User: How does a helical minibinder grip a mostly beta-sheet surface where greasy and charged side chains lie side by side? The target is the bacterial iron donor protein CyaY.

Target sequence: MSSEGISERDFERAADDTLRLLERALDGVDGLEVDLQMGVLTVEFGDGTKYVINSHRAARQIWMAAERTAWHFDPREGGARWQASKDGAELWTTVEGVLSRKLGSPVELPR

Starting binder: NFEEVFDRFRGLLRKFRRIGMKFIKDPKKDKDAKKRFKKIVDKYQDLIIKLAKDNGLDEDELDFLEQLFYEAIFRILKKARKKQ

Backbone model:
């Protein structure tokens, strides 16, 4: 599904809402510190590793940098769901997978 | 021409850090600070993508530049948090 099908205003609202939901879910996970500041979600671990999740208005995408990989998620269903342009991976599932590998135990985020 | 591309990238990153730091000096007193910071982030992200495309960088090379750019964002925001 093309990201160009969503308006800038609707994209910004959906992306902001998604980042706030992610912050709330991540705040419940032991072993990391999460912060949403200036519209950018950051995650820091005890070993100094850092993840960043952010929106890119022009591309109509949510972008994530983690573990030397960058992910570019397109909005689906008006921003109710987000899927990576590269492989179709869903945003929340991707975050859970990256965290599970980083923390060494299964992570399930409340949606 | 990797060395030239990387030197241009470092120049973009230095400009981004200087401008970004100006926007976070008084984040609580500027209700538009979030919007302005995000515009600068978007601008420099676009410039980095264009630099990579114009010079034929592959996916791994672009990912490397994006990681460095996002690390700069993290450092700016970490400094802003400590000022609060």
């Amino acid at each position: 599904m093309s990201s160009e099908g969503i308006s800038e205003r609707d994209f910004e609202r959906a992306a902001d809402d998604t980042l706030r939901l992610l912050e709330r879910a991540l705040d419940g996970v032991d072993g990391l510190e999460v912060d949403l500041q200036m519209g950018v979600l950051t995650v820091e671990f005890g070993d100094g590793t850092k993840y960043v999740i952010n929106s890119h208005r022009a591309a109509r995408q949510i972008w994530m940098a983690a573990e030397r990989t960058a992910w570019h998620f397109d909005p689906r269903e008006g921003g109710a769901r987000w899927q990576a342009s590269k492989d179709g991976a869903e945003l929340w599932t991707t975050v859970e997978g990256v965290l599970s590998r980083k923390l060494g135990s299964p992570v399930e985020l409340p949606r | 021409n990797f060395e030239e591309v990387f030197d241009r990238f470092r120049g973009l990153l230095r400009k981004f850090r200087r401008i970004g730091m100006k926007f976070i000096k008084d984040p609580k007193k500027d209700k538009d600070a979030k919007k302005r910071f995000k515009k600068i982030v978007d601008k420099y992200q676009d410039l980095i993508i264009k630099l990579a495309k114009d010079n034929g960088l592959d996916e791994d090379e672009l990912d490397f530049l994006e990681q460095l750019f996002y690390e700069a964002i993290f450092r700016i925001l970490k400094k802003a948090r400590k000022k609060q």

Model: It has to cover the nonpolar groups while leaving polar ones with partners or water. Here the binder's second and third helices face the sheet and neighboring loops. Every structure and binding effect I describe is computed, and however believable, none is measured. Each step is compared with the baseline, the best design so far.

User: Take K38I with F74R. In helix 2, the binder's K38 hydrogen-bonds to the target's G39, N54 and S55. In helix 3, F74 rests on the target's T42, E44, K50 and V52.

Model: The pair ranks worse, and the starting design remains the baseline. No reliable binding arrangement emerges. Losing either the lysine's hydrogen bonds or the aromatic cover could be responsible.

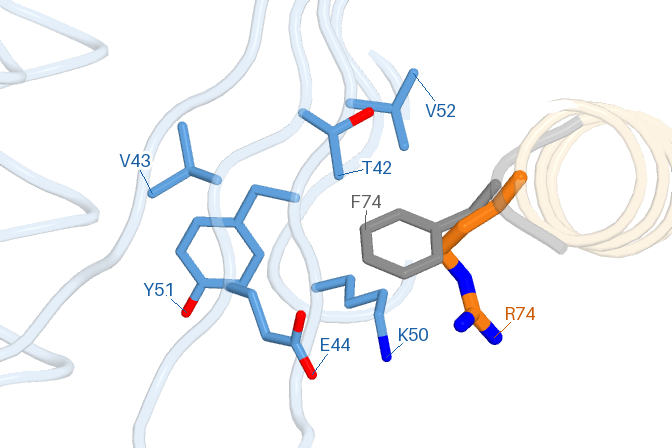
F74R beside the target's T42, E44, K50 and V52, with the old side chain gray, the new one orange and target residues blue. The close-ups each come from a single predicted structure, whose polar contacts are dashed; some don't hold up in repeat predictions, and the text doesn't count them.

User: What about I49L? That helix 2 isoleucine leans on the target's W63.

Model: Predicted affinity increases, making this the baseline. Leucine keeps the W63 contact, and the binder's E66 now meets the target's A70. Leucine's branching may suit the helix or the indole ring better.

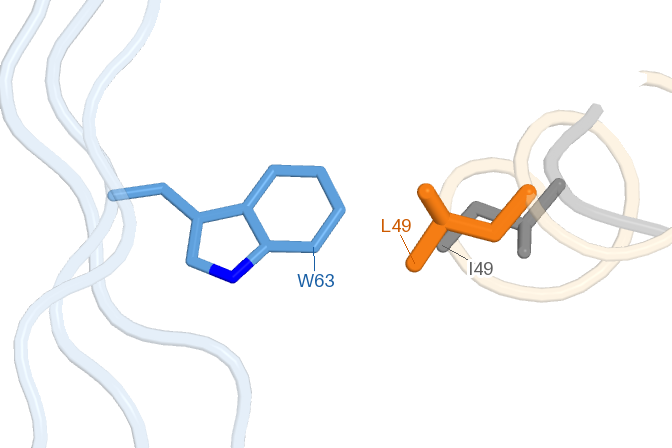
I49L near the target's W63.

User: Next come I73L and L77A in helix 3. I73 grazes the target's V40, while L77 lies against its M38 and V40.

Model: This ranks better, and both are kept. L73 and A77 each contact V40, and the binder's Q45 and Y70 gain hydrogen bonds to the target's N54. Redistributing the bulk may let the helix settle, though neither substitution can be credited alone.

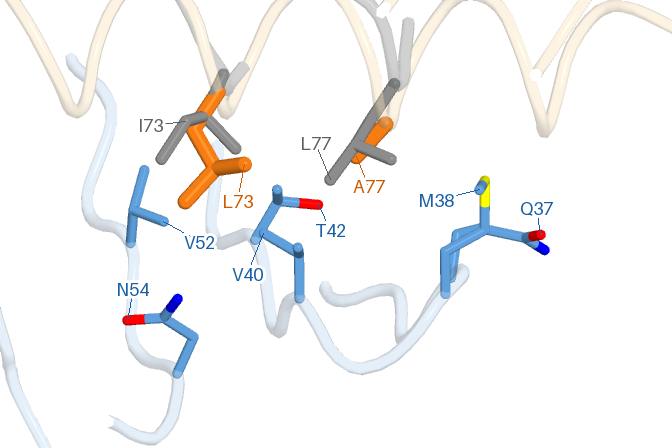
I73L and L77A around the target's M38 and V40.

User: And L49I with F74E? L49 touches the target's W63, and F74 still covers its T42, E44, K50 and V52.

Model: Predicted affinity decreases sharply, so both are dropped. I49 retains W63. E74 forms a salt bridge with K50 but leaves T42 and E44. An ion pair probably cannot replace the ring's broad coverage, although undoing I49L may contribute too.

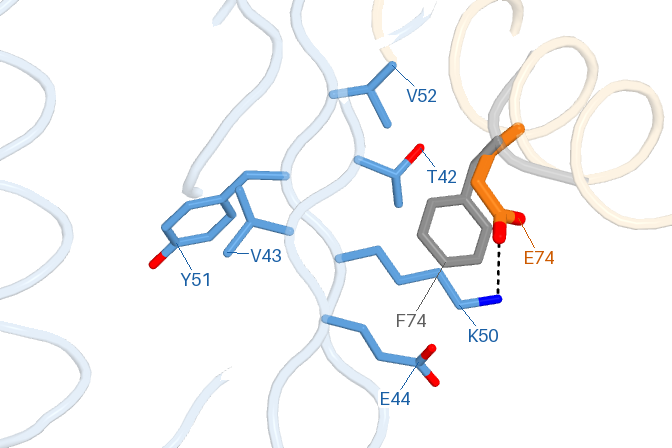
F74E by the target's T42, E44, K50 and V52.

User: Consider K35E and Q67H. K35, in helix 2, has no lasting partner. Q67, in helix 3, touches the target's R68 and hydrogen-bonds to its T69 backbone.

Model: Together they rank better and join the baseline. E35 pairs with the target's R57, while H67 keeps the backbone bond and spreads across A65, A66, R68 and T69. The charge match, the flat ring or both could help.

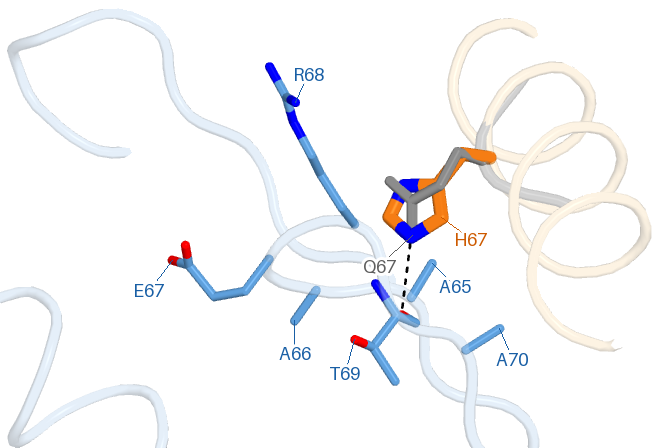
Q67H alongside the target's A65, A66, R68 and T69.

User: What happens with K34L and A77L? K34, in helix 2, only brushes the target's M38, and A77 sits on its V40.

Model: The design ranks far worse and is set aside. Both leucines reach M38, but the binder's D42 loses some contact with the target's R57, and H67 leaves its A65. Extra bulk near M38 may prop the helices away.

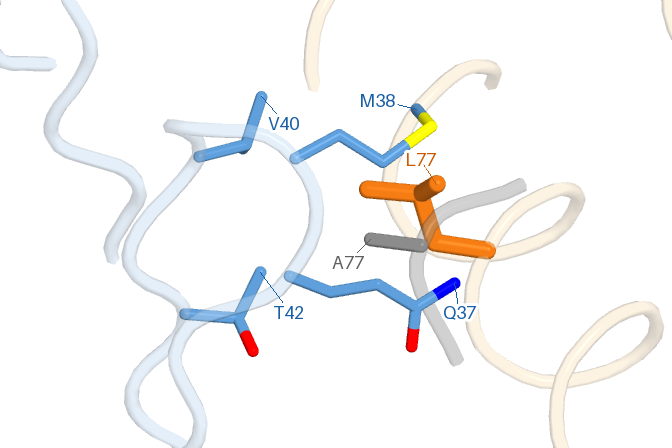
A77L near the target's M38 and V40.

User: Try K34H with E66G. K34 again skims M38, while helix 3's E66 contacts the target's W63, A70 and H72, hydrogen-bonding to that histidine.

Model: There is a large decrease in predicted affinity, and the baseline stands. The binder's placement becomes uncertain. Glycine removes a side chain and tends to loosen helices, a plausible cause, but H34 is not cleared.

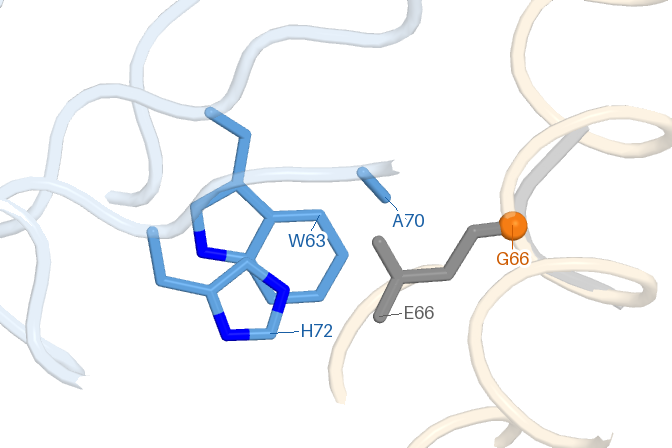
E66G, with the variant laid onto the earlier pose, near the target's W63, A70 and H72.

User: How about L49F and L73R? These leucines rest on the target's W63 and V40, respectively.

Model: That ranks much worse, so the leucines stay. The binder docks differently, and neither new residue holds a contact. Phenylalanine may be too large for its spot, and arginine likely suits a nonpolar valine poorly.

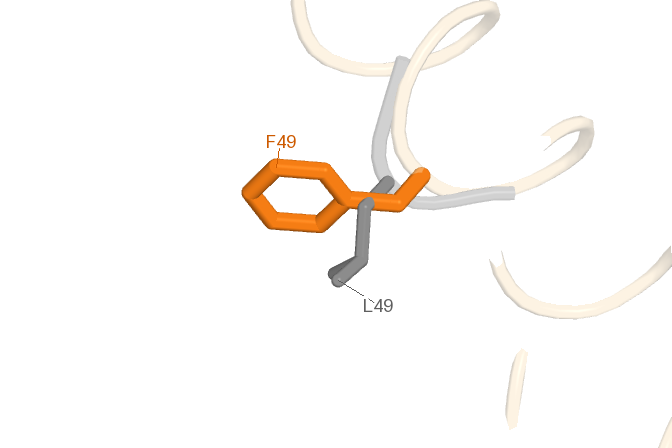
L49F, with the old binder laid onto the new pose and no target residue near enough to draw.

User: Now D32Q and E66V. Helix 2's D32 has no stable target contact, and E66 still meets the target's W63, A70 and H72.

Model: Predicted affinity increases, and both carry forward. Q32 has no partner either, while V66 keeps W63 and A70 but gives up H72. Nonpolar packing may be worth more here than the hydrogen bond, though Q32 could act indirectly.

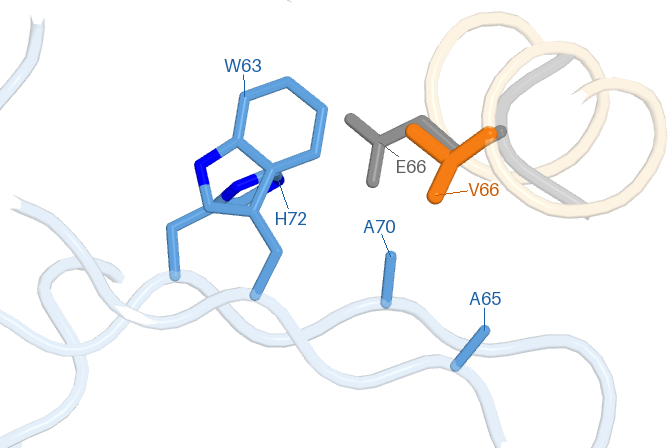
E66V beside the target's W63, A70 and H72.

User: What does K38Y do alone? The lysine now hydrogen-bonds to the target's S55, including its backbone, and lies along R57.

Model: It ranks far worse and is discarded. Tyrosine shifts to the target's M38 and G39, bonding to the G39 backbone. A rigid ring apparently cannot stand in for a flexible amine reaching S55.

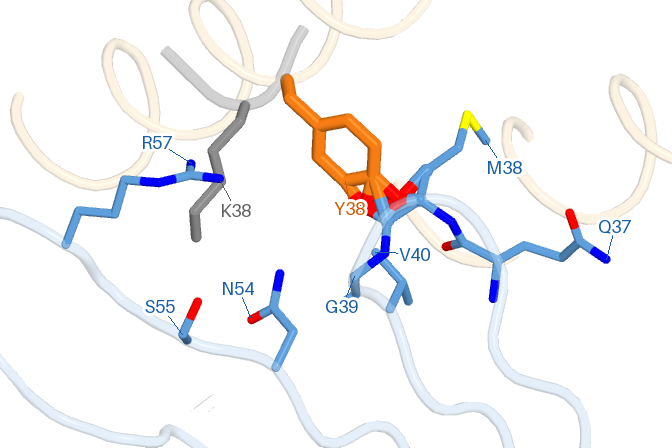
K38Y among the target's M38, G39, S55 and R57.

User: And D46T? This helix 2 aspartate hydrogen-bonds to the target's H56.

Model: The ranking is essentially unchanged, so D46 stays. Threonine also bonds to H56, suggesting that a small polar group suffices without the charge.

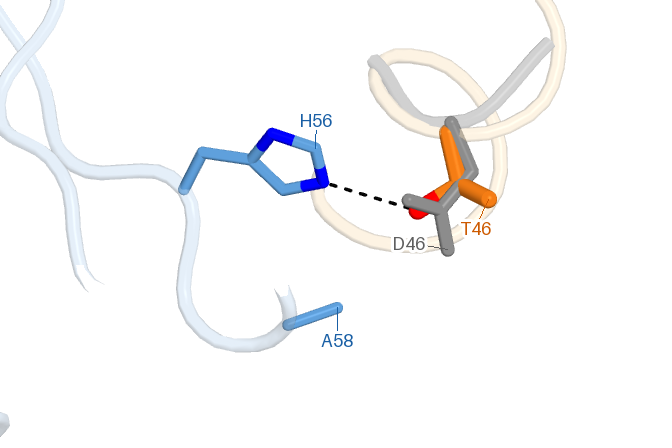
D46T near the target's H56 and A58.

User: Suppose K38Y comes with I24V. I24, in helix 1, has no regular target contact, and K38 holds the target's S55 and R57.

Model: Predicted affinity decreases steeply, and neither is kept. V24 stays off the interface. Y38 touches the target's M38, G39 and R57 but makes no S55 bonds. Given its effect alone, tyrosine is the likely cause.

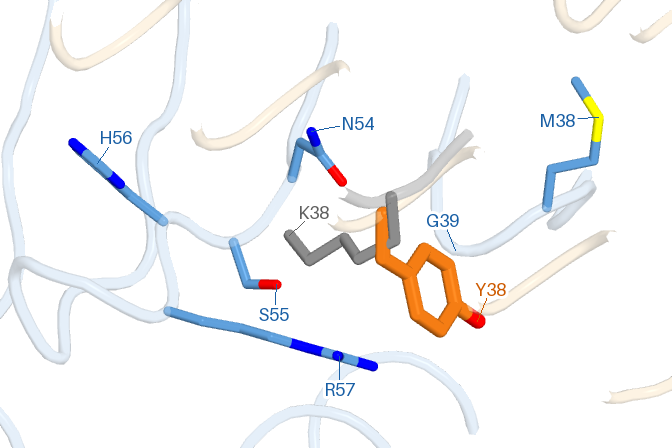
K38Y with the target's M38, G39, S55 and R57.

User: What of D63F and E71Q in helix 3? D63 touches the target's T69 and hydrogen-bonds to its A70 backbone. E71 pairs with its K50.

Model: They rank far worse, leaving the baseline intact. F63 touches T69, A70 and H72 but cannot make that hydrogen bond, and Q71 trades the salt bridge for a bond to K50's backbone. Lost polar pairing or crowding by the ring could explain it.

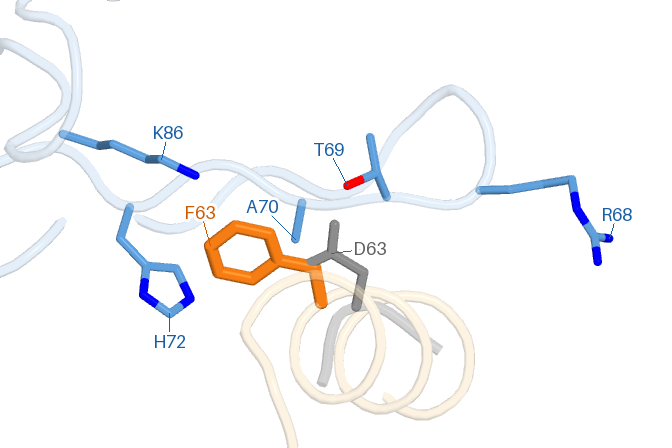
D63F by the target's T69, A70 and H72.

User: Then K34E with R81K? K34 now has no consistent partner, while helix 3's R81 lies on the target's D35 and Q37, forming a salt bridge with D35.

Model: Predicted affinity holds about level, and neither is adopted. E34 reaches the target's M38, while K81 loses the bridge and merely grazes Q37. Either that bridge matters little or the effects cancel.

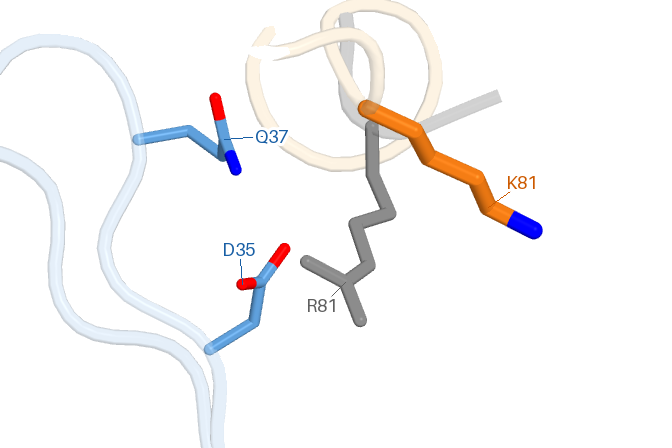
R81K near the target's D35 and Q37.

User: How do D42T and E71D fare? Helix 2's D42 touches the target's H56 and binds R57 through both backbone and charge. E71 pairs with the target's K50.

Model: They rank about the same, so the baseline stays. T42 contacts the target's A58 instead, and D71 preserves the K50 bridge. The links from D42 to R57 seem dispensable in this combination.

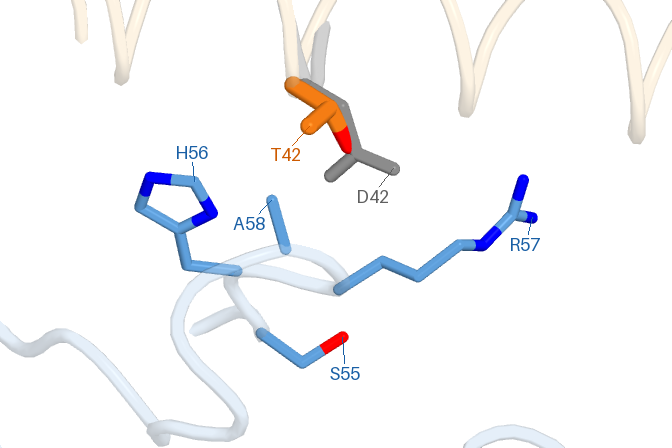
D42T beside the target's H56, R57 and A58.

User: What about E35N and E71I? Those glutamates form salt bridges with the target's R57 and K50, respectively.

Model: Little changes in the ranking, and the glutamates remain. Both replacements only brush those partners, while the binder's F23 picks up the target's M38. Neither bridge looks essential, which hints that H67 drove the earlier gain and F63 the earlier loss, without proving either.

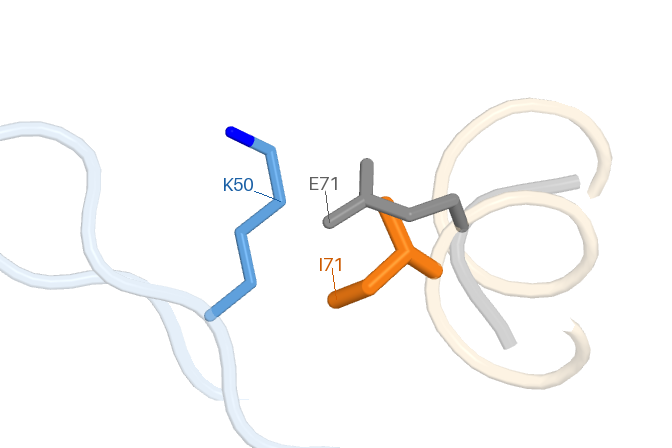
E71I next to the target's K50.

User: Take D42E with H67W. D42 engages the target's H56 and R57. H67 covers its A65, A66 and R68 and bonds to the T69 backbone.

Model: Predicted affinity is roughly unchanged, so neither carries forward. E42 keeps the R57 bridge and hydrogen-bonds to H56 and the A58 backbone. W67 covers the same stretch but loses the T69 bond. Larger side chains appear to fit without net benefit.

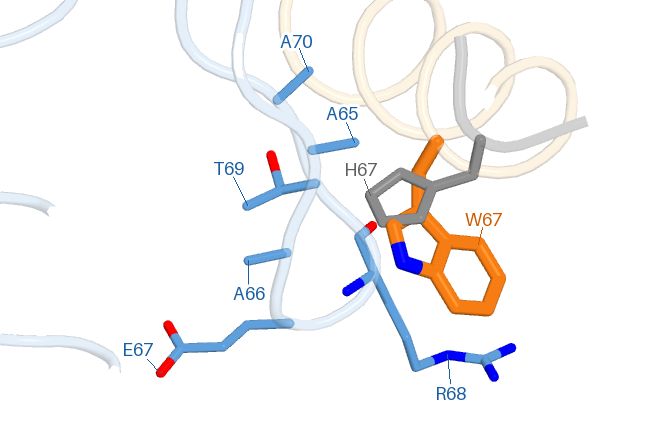
H67W along the target's A65, A66, R68 and T69.

User: And E59D? This helix 3 glutamate forms a salt bridge with the target's K86.

Model: It ranks alongside the baseline, which is retained. The shorter aspartate loses steady contact, so this bridge probably contributes little.

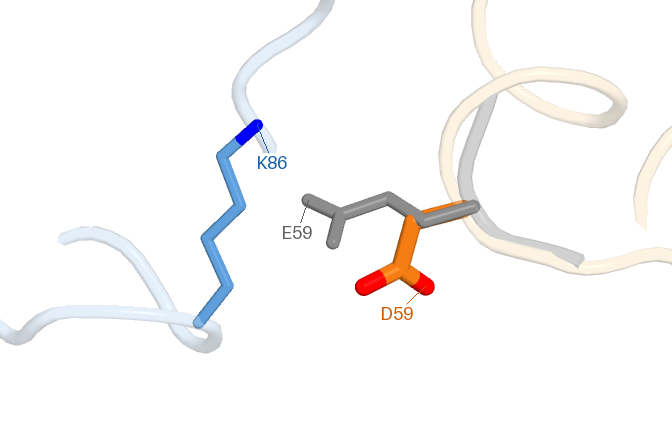
E59D near the target's K86.

User: What does F37Y do? That helix 2 ring rests against the target's M38.

Model: Predicted affinity decreases greatly, and phenylalanine stays. Y37 still touches M38, but the binder's Q45 and Y70 lose their bonds to the target's N54. The added hydroxyl may disturb helix packing, though the local contact does not explain so large a drop.

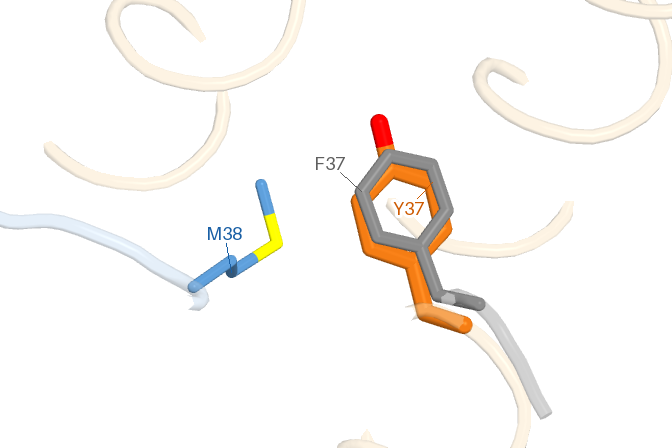
F37Y against the target's M38.

User: Which design comes out best overall?

Model: The one carrying D32Q, K35E, I49L, E66V, Q67H, I73L and L77A. It ranks far better than the start, with a confidently predicted interface.

Final binder: NFEEVFDRFRGLLRKFRRIGMKFIKDPKKDKQAKERFKKIVDKYQDLILKLAKDNGLDEDELDFLVHLFYEALFRIAKKARKKQ

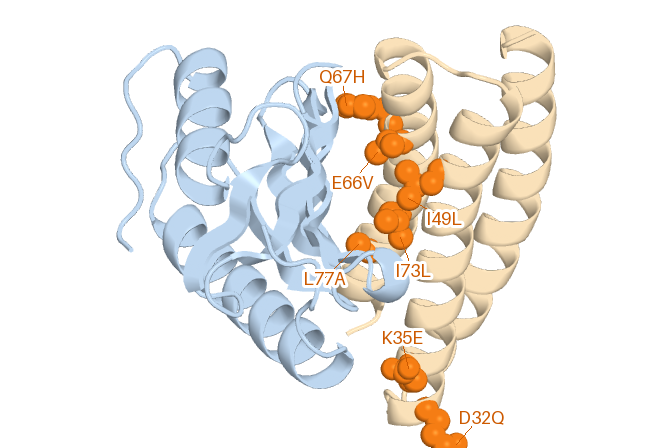
The whole final complex, with the target pale blue, the binder pale orange and side chains that differ from the start as orange spheres.

User: So what does this target want from a binder?

Model: The predictions favor closely fitted nonpolar side chains over its sheet. On the binder, that means L49 and V66 against the target's W63, L73 and a small A77 over its V40, and F74 across its T42, E44, K50 and V52. The binder's Y70, never substituted, spans the target's V52, W63, M64 and A65, and a ring at binder position 67 suits the adjoining turn.

In helix 2, they favor phenylalanine at 37 against the target's M38 and lysine at 38 for its S55. A small polar residue serves at 46. The salt bridges from binder positions 35, 42, 59, 71 and 81 seem negotiable.

The clearest things to avoid are tyrosines at 37 and 38. With less certainty, since these came in pairs, the predictions also disfavor charge at 73 or 74, glycine at 66 and extra bulk at 49, 63 or 77.